# A nanobody interface on ribosomal protein L30

The starting design is a 113-residue nanobody (VHH) set against 50S ribosomal protein L30 from Candidatus Woesearchaeota. All structures and binding effects described here are predicted by computer rather than measured in a laboratory.

Target sequence: MADGEDQIAEIKKNLKEDKIVIGTKEVMRELQKGGLSKIFFASNPSAKTEGDISSYARVIGCPTEKLAIPNDELGTVCKKQFFISVVGIKK

Starting nanobody: EVQLVESGGGVVQPGGSLRLSCVASRITDSLSIMAWYRQTPGNQRDWLATINSEGRTSYADSVKGRFTVSRDNAKNTVYLQMNSLRPEDTALYYCRDDDYDYWGQGTLVTVSS

Predicted starting complex, target first:
């Protein structure tokens, strides 16, 4: 068992259920509404993205985790040709 | 707030080349994920290429092998080298910051004989 595989499996499950929010702007919007249960960062988000979201997530009490995969691989996990630095899981 | 300005568009003949530039201003840190899109009248914007801060790239099948995205992080600039241009490449070309969904105003590329 690899913890990274559990994280990826969680993302894939929620993607299938249409509960994934993709990208800094959308994650911040949903986080501000209190609509997220968890946030995953790729291994290489920009400092601004990681800082902005982590600061607000701490205030709200939304857990954040950092994946071992970079934003190009996270894009592939989410079935996008573009790259993804952060996703959120909807409550 | 980030501003993106595209430049380098123009009129070229089929088979020609152009290099587009996208300069980001008013940023306090490096942009992570940058992309190029294009749009023809009456259509949605089509994704073309993406580049991250480490220089990894991805391309749409329609431009793979002809277009190359690159970046100069010290200048906060992203480039799109377009080779072997075809009339169907005629479009308004946009640069986008994928993290915060900032868009430039676009630069027009016309490929005509």
């Amino acid at each position: 068992m690899a913890d990274g595989e559990d994280q990826i499996a969680e993302i894939k499950k929620n993607l299938k259920e249409d509960k994934i929010v993709i990208g800094t702007k959308e994650v911040m919007r949903e986080l501000q509404k209190g609509g997220l249960s968890k946030i995953f960062f790729a291994s290489n988000p920009s400092a601004k993205t990681e800082g902005d979201i982590s600061s607000y997530a701490r205030v709200i009490g939304c857990p954040t985790e950092k994946l071992a995969i970079p934003n190009d691989e996270l894009g592939t996990v989410c079935k996008k040709q573009f790259f993804i630095s952060v996703v959120g899981i909807k409550k | 707030e980030v501003q993106l300005v595209e430049s380098g568009g123009g009129v070229v003949q089929p088979g020609g080349s152009l290099r587009l530039s996208c300069v980001a201003s008013r940023i306090t840190d490096s942009l992570s994920i940058m992309a190029w899109y294009r749009q023809t009248p009456g259509n949605q914007r089509d994704w073309l290429a993406t580049i991250n801060s480490e220089g990894r790239t991805s391309y749409a099948d329609s431009v793979k092998g002809r277009f190359t995205v690159s970046r100069d992080n010290a200048k906060n600039t992203v480039y799109l080298q377009m080779n072997s241009l075809r009339p169907e490449d005629t479009a308004l070309y946009y640069c986008r910051d994928d993290d915060y969904d900032y868009w430039g105003q676009g630069t027009l590329v016309t490929v005509s004989s």

Numbering runs sequentially along each chain and follows no antibody scheme.

The binder's Ile33, Thr50, Asn52, Arg56 and Ser58 gather around Phe83, on a loop of the target. Arg56 also forms a salt bridge with target Asp72, and framework Trp47 rests on target Gln81. The binder's Ser32 and Asn52 hydrogen-bond to target Asn71, and its Glu54 to target Asn44. In CDR3, Asp99, Tyr100 and Asp101 meet the helices that carry the target's Thr24, Lys25, Lys48 and Asp52.

Each step mutates the current lead, the best design up to that point, and is compared with it.

## CDR3 and CDR2

The first step changes the binder by D99S, and the predicted outcome is essentially no change in binding. Asp99 in CDR3 hydrogen-bonds to target Thr24 and Lys25 through its backbone, and also bonds to Ser85. The shorter serine only grazes the site. These bonds seem to add little net benefit here, perhaps because polar groups must shed water to form them. The starting design remains the lead.

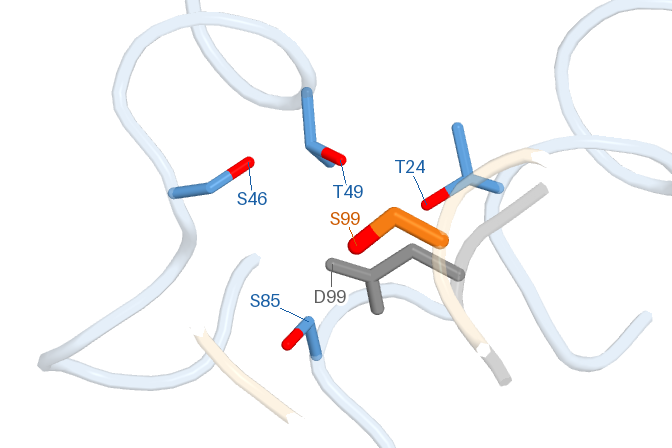
D99S near target Thr24, Ser46, Thr49 and Ser85, with the old side chain in gray, the new one in orange and target residues in blue. Each close-up shows one of several predicted models, with close polar atoms joined by dashes; the text follows the consensus of the predictions, so the two can differ.

The binder with D99V+Y100F is a far weaker predicted hit than the current lead. No reliable bound arrangement emerges. Valine puts a branched, nonpolar group in the polar site of Asp99, while phenylalanine lacks the hydroxyl with which Tyr100 bonds to target Asp52. Either change or their combination could be responsible, and both are dropped.

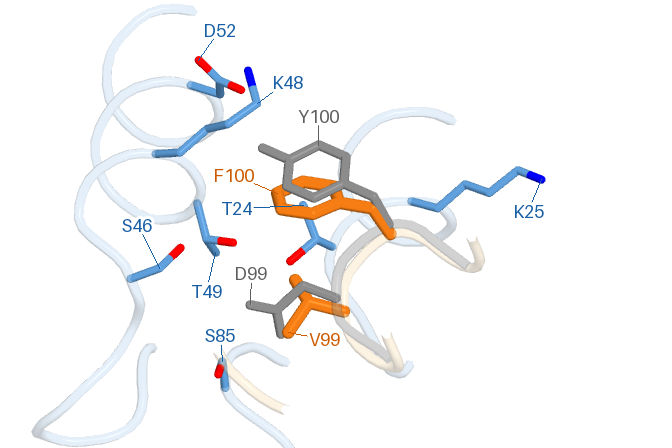
D99V+Y100F laid onto the earlier design's pose, near target Thr24, Lys25, Lys48, Asp52 and Ser85.

With I51D+Y100V, predicted binding comes out much weaker than for the current lead. The complex cannot be placed with confidence. Ile51 in CDR2 only brushes target Phe83, but this position usually faces the nanobody's core, where a charge would be costly. Valine at 100 also lacks the ring that lies against target Thr24 and Lys48. Neither mutation is kept.

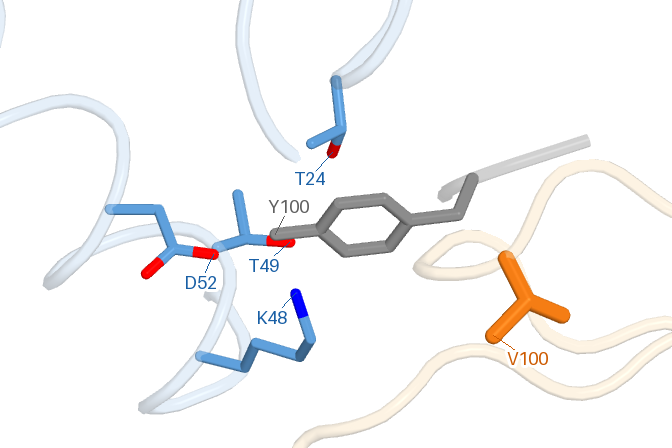
Y100V with target Thr24, Lys48, Thr49 and Asp52.

Versus the current lead, S53A is predicted to bind better. Neither serine nor alanine at this CDR2 position keeps up any contact with the target. Elsewhere, binder Trp47 gains packing against target Phe82, and binder Ser32 eases away from Ser46. An effect on loop shape is possible, though the contacts do not establish a cause. S53A is carried forward.

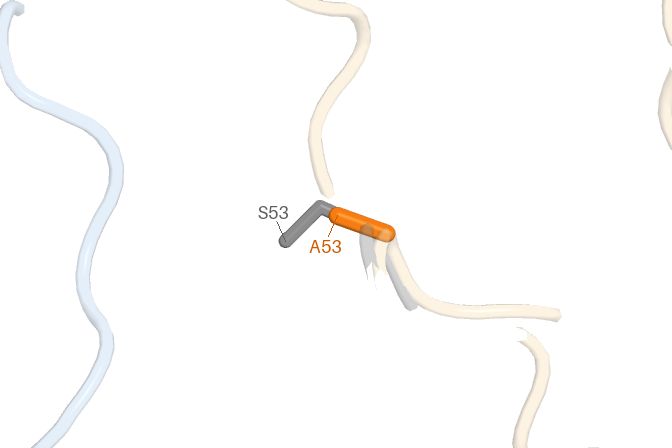
S53A, with no target residue close enough to be drawn.

The next change is Y100F alone, and the computed outcome is about the same binding. Phenylalanine keeps the tyrosine's packing against target Thr24, Lys48 and Thr49, while giving up hydrogen bonds to Asp52 and the Lys48 backbone. This suggests that the ring matters more than the hydroxyl, and that Y100F by itself does not explain the failure of D99V+Y100F. The lead keeps its tyrosine.

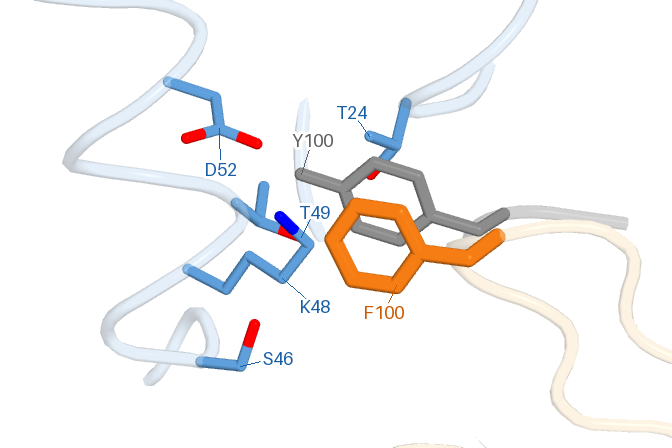
Y100F among target Thr24, Ser46, Lys48, Thr49 and Asp52.

The binder with I51W+Y100E is predicted to be a much weaker hit than the current lead. Its position on the target is uncertain. Glutamate replaces the ring at 100 with a negative charge near target Asp52, and tryptophan may be too large for the space Ile51 fills. Their effects cannot be separated, and the pair is discarded.

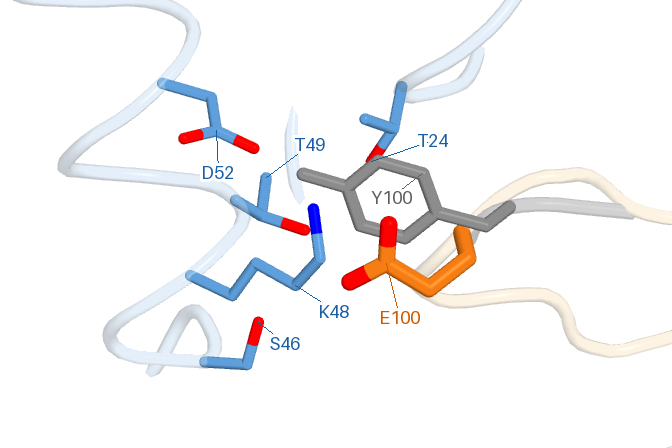
Y100E near target Thr24, Ser46, Lys48, Thr49 and Asp52.

With I51Y+E54W, modelled binding comes out far weaker than for the current lead. Again there is no dependable docked structure. Tryptophan replaces the glutamate that bonds to target Asn44, and two large aromatics may distort CDR2. All three Ile51 replacements so far have fared badly, but each had a partner mutation, so its importance remains an inference. The lead is unchanged.

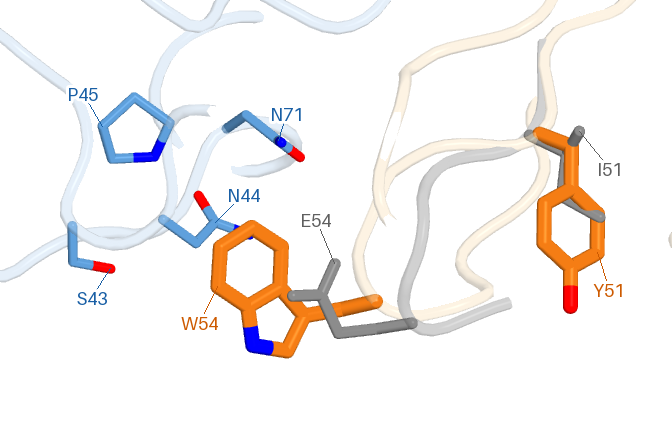
I51Y+E54W laid onto the earlier design's pose, beside target Ser43, Asn44, Pro45 and Asn71.

## The Phe83 patch and CDR1

Versus the current lead, I33L+S58R is expected to bind worse. Leu33 in CDR1 keeps the isoleucine's contacts with target Phe83 and Ile84 but loses Asn71. Arg58 trades the serine's bond to the target's Gln81 backbone for bonds to Thr76 and the Asp72 backbone. Meanwhile, binder Trp47 loses Phe82 and binder Arg56 loses Phe83. The long arginine may disturb its neighbours, so new hydrogen bonds need not mean a better fit. The pair is set aside.

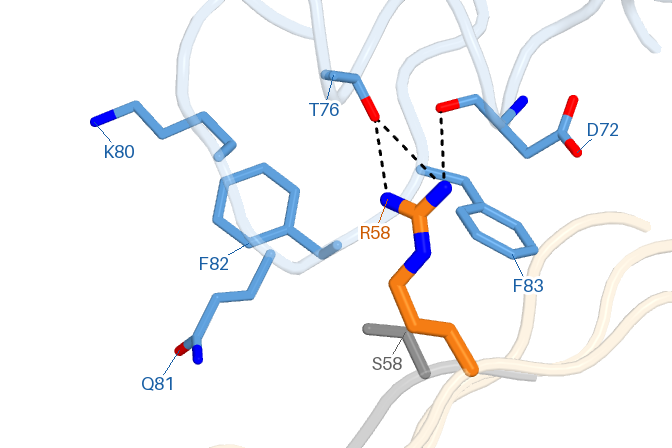
S58R with target Asp72, Thr76, Gln81, Phe82 and Phe83.

The binder next receives S32N+R56K, and the predicted outcome is an improvement. In the current lead, Ser32 only skims target Ser46. The longer asparagine reaches the target's Asn44 backbone and Ser85, hydrogen-bonding to both. Lys56 preserves the arginine's salt bridge to Asp72 and its packing on Phe83. The new bonds make Asn32 a plausible source of the gain, although this step does not isolate it. Both mutations join the lead.

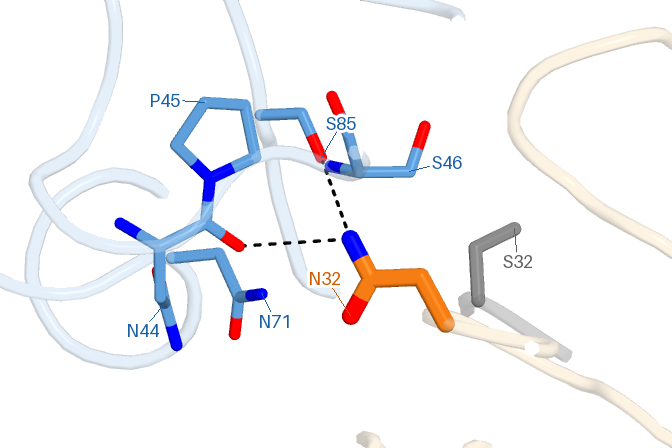
S32N beside target Asn44, Pro45, Ser46, Asn71 and Ser85.

The binder with I33L+D101G is a stronger predicted hit than the current lead. This time Leu33 retains the isoleucine's packing against target Asn71, Phe83 and Ile84. Gly101 gives up the aspartate's salt bridge to target Lys25, and binder Asn32 loses its bond to Asn44. The contacts do not account for the gain, though glycine might let CDR3 settle more comfortably. The salt bridge appears dispensable, and both mutations are kept.

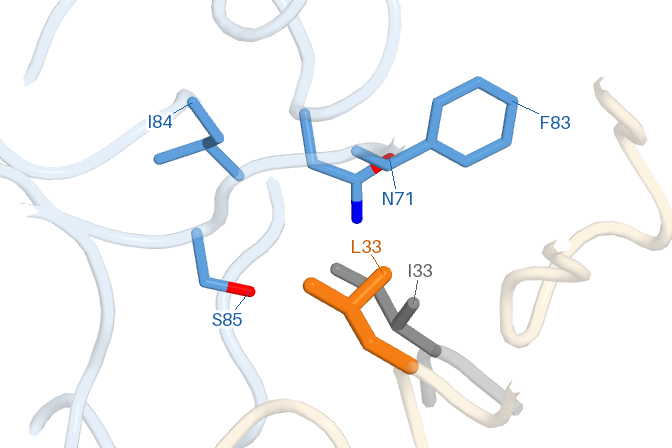
I33L against target Asn71, Phe83, Ile84 and Ser85.

With T28D, computed binding comes out stronger than for the current lead. Thr28 in CDR1 lies at the fringe, grazing target Lys48, and the aspartate makes no lasting contact. The changes occur elsewhere: binder Asn32 swaps its Ser85 bond for one to the Asn44 backbone, Asp61 bonds to target Gln81, and the Asp99 backbone bonds to target Thr24. Binder Asp29 and Leu33 lose packing on Lys48 and Ile84, respectively. Longer-range attraction to Lys48 or a shift in CDR1 could contribute. T28D is carried forward.

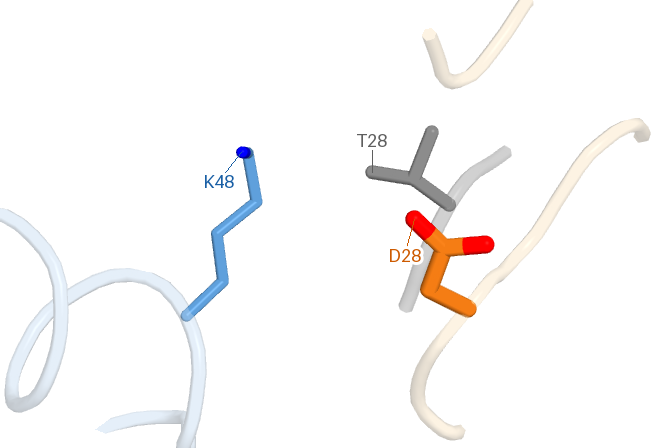
T28D and target Lys48.

Versus the current lead, L33E+Y100F is predicted to bind far worse. No trustworthy pose is found. Glutamate puts a charge where Leu33 packs against target Asn71 and Phe83, and covering a carboxylate with an aromatic face is usually unfavorable. Since Y100F alone was tolerated in an earlier lead, L33E is the likelier cause. Neither is retained.

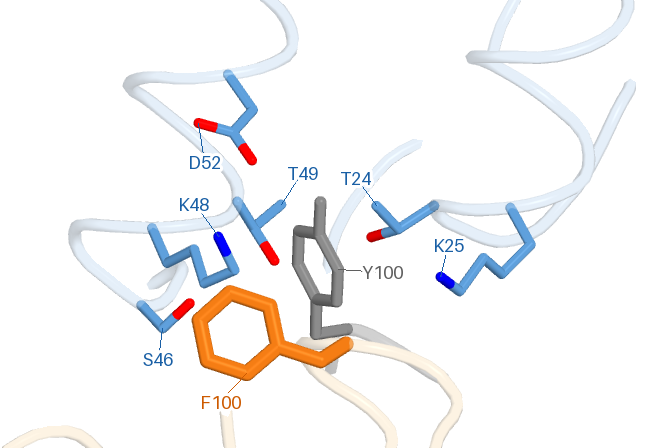
Y100F from the L33E+Y100F variant, laid onto the earlier design's pose near target Thr24, Lys25, Lys48, Thr49 and Asp52.

The binder is then changed by T50L+D99E, and the modelled outcome is a large decline. Leu50 in CDR2 keeps the threonine's contact with target Phe83 and adds Phe82. Glu99 retains most of the aspartate's hydrogen bonds, including those to target Ser46, Thr49 and Ser85. Its backbone bond to Thr49 goes, as does the packing of binder Tyr100 on Lys25. These modest losses hardly explain the size of the drop, though crowding by the larger side chains might. The lead stands.

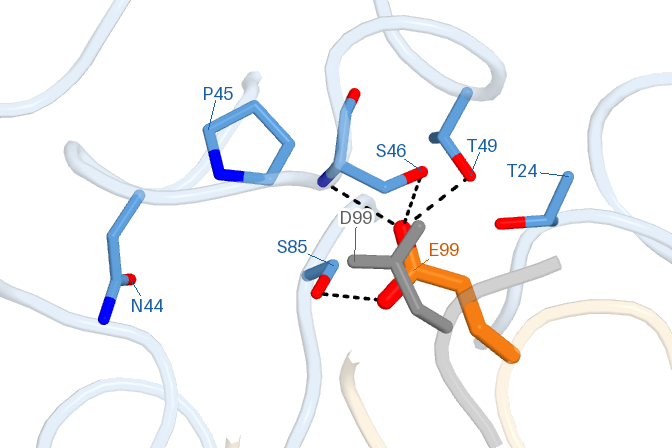
D99E among target Thr24, Asn44, Ser46, Thr49 and Ser85.

## Around target Lys48, Asn44 and Asp72

The binder with Y100K is a much weaker predicted hit than the current lead. Tyr100 now spans target Thr24, Lys25, Lys48, Thr49 and Asp52, whereas lysine holds on to Lys48 alone and forms no salt bridge with Asp52. A flexible, charged chain appears to be a poor substitute for a broad ring, especially between the target's own lysines. Tyrosine stays.

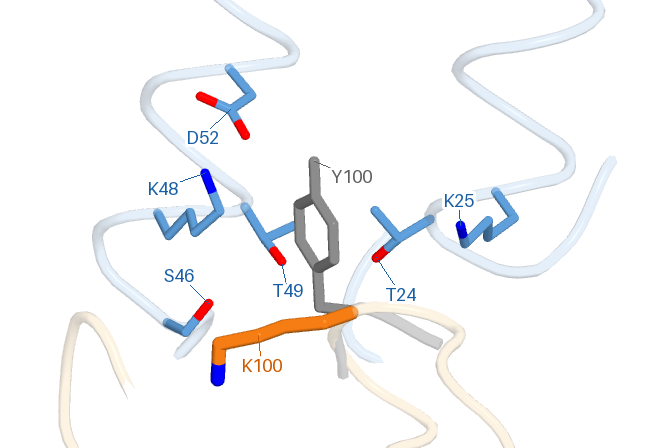
Y100K with target Thr24, Lys25, Lys48, Thr49 and Asp52.

With N32S, predicted binding comes out far weaker than for the current lead. Returning to serine removes the bond to the target's Asn44 backbone and most of the contact with Ser46. Binder Asp61 also loses its bond to Gln81, and the bonds around binder Asp99 rearrange. This single mutation shows that Asn32 matters in the present design, probably because its amide reaches further than a hydroxyl. Asparagine is retained.

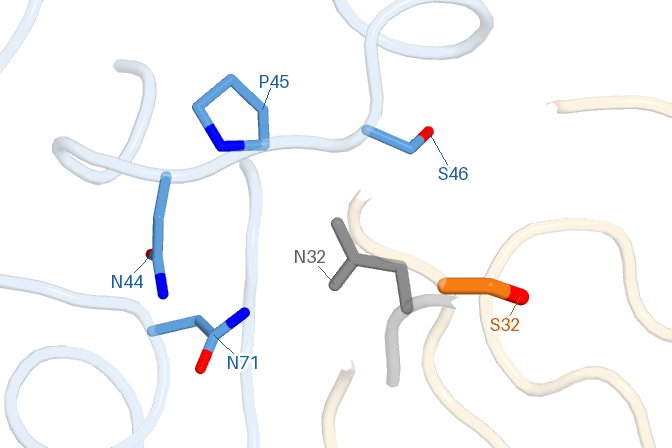
N32S near target Asn44, Pro45, Ser46 and Asn71.

Versus the current lead, D29H+K56A is expected to bind worse. His29 in CDR1 packs on target Lys48, which the aspartate only brushes, but removes a negative charge near it. Ala56 still touches target Phe83 yet loses the salt bridge to Asp72, and binder Asp99 loses bonds to Thr24 and Ser46. The missing salt bridge is a reasonable suspect, though the pairing leaves this open. Both mutations are dropped.

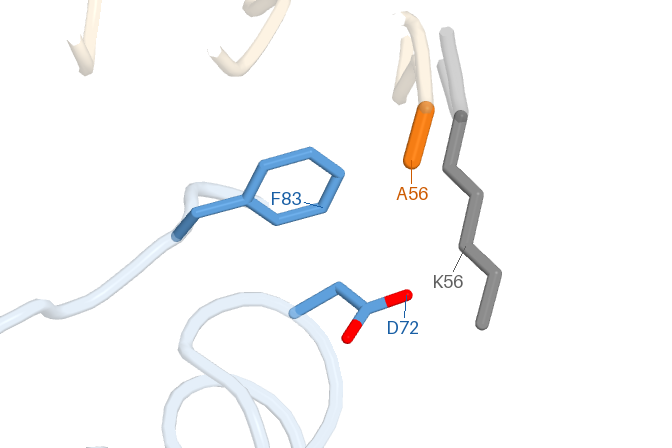
K56A beside target Asp72 and Phe83.

The change Y100W is made to the binder, and the predicted outcome is little or no change. Tryptophan packs on target Thr24, Lys48 and Asp52 and reaches target Met28, while losing Lys25, Thr49 and the hydrogen bond to Asp52. As with phenylalanine, an aromatic surface seems to be enough. The lead keeps Tyr100.

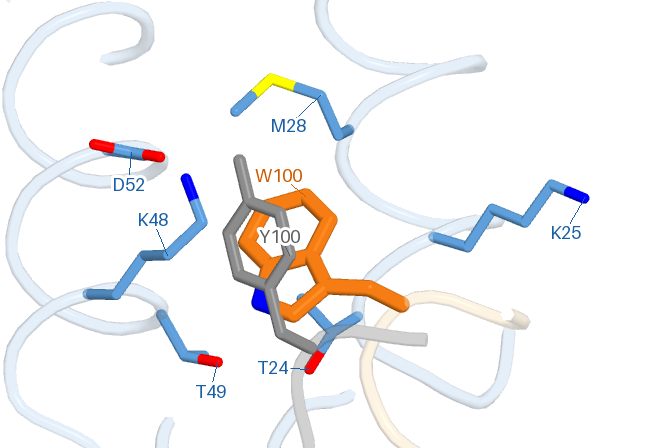
Y100W with target Thr24, Lys25, Met28, Lys48, Thr49 and Asp52.

## The assembled interface

The best design carries T28D+S32N+I33L+S53A+R56K+D101G. It is predicted to bind far better than the starting design, and its interface is modelled with confidence.

Final nanobody: EVQLVESGGGVVQPGGSLRLSCVASRIDDSLNLMAWYRQTPGNQRDWLATINAEGKTSYADSVKGRFTVSRDNAKNTVYLQMNSLRPEDTALYYCRDDDYGYWGQGTLVTVSS

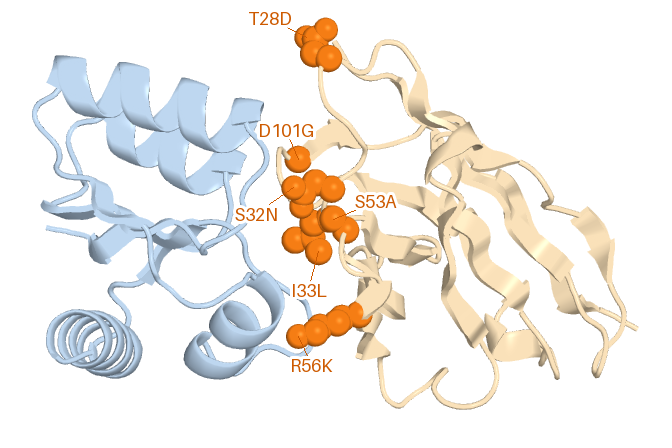
The whole final complex, with the target in pale blue, the binder in pale orange and side chains that differ from the start as orange spheres.

## What the target wants from a binder

The predictions favor an aromatic ring at binder position 100, against target Thr24 and Lys48, and asparagine at 32, reaching the target's Asn44 backbone. These preferences have the clearest support from single mutations. Position 99 suits a short polar residue: aspartate, or serine in the starting design. Alanine at 53 and aspartate at 28 each help without steady target contact.

Around target Phe83, the favored designs have leucine or isoleucine at 33 and compact polar residues at 50, 52 and 58, with Trp47 against target Gln81 and Phe82. Lysine or arginine at 56 pairs with target Asp72, and Glu54 bonds to target Asn44. Position 101 can do without its charge.

The predictions argue directly against lysine at 100 and a return to serine at 32. With less certainty, because the mutations came in pairs, they also discourage valine or glutamate at 99 and 100, a charge at 33, loss of the positive charge at 56, replacement of Ile51, and bulkier side chains at 50, 54 or 58.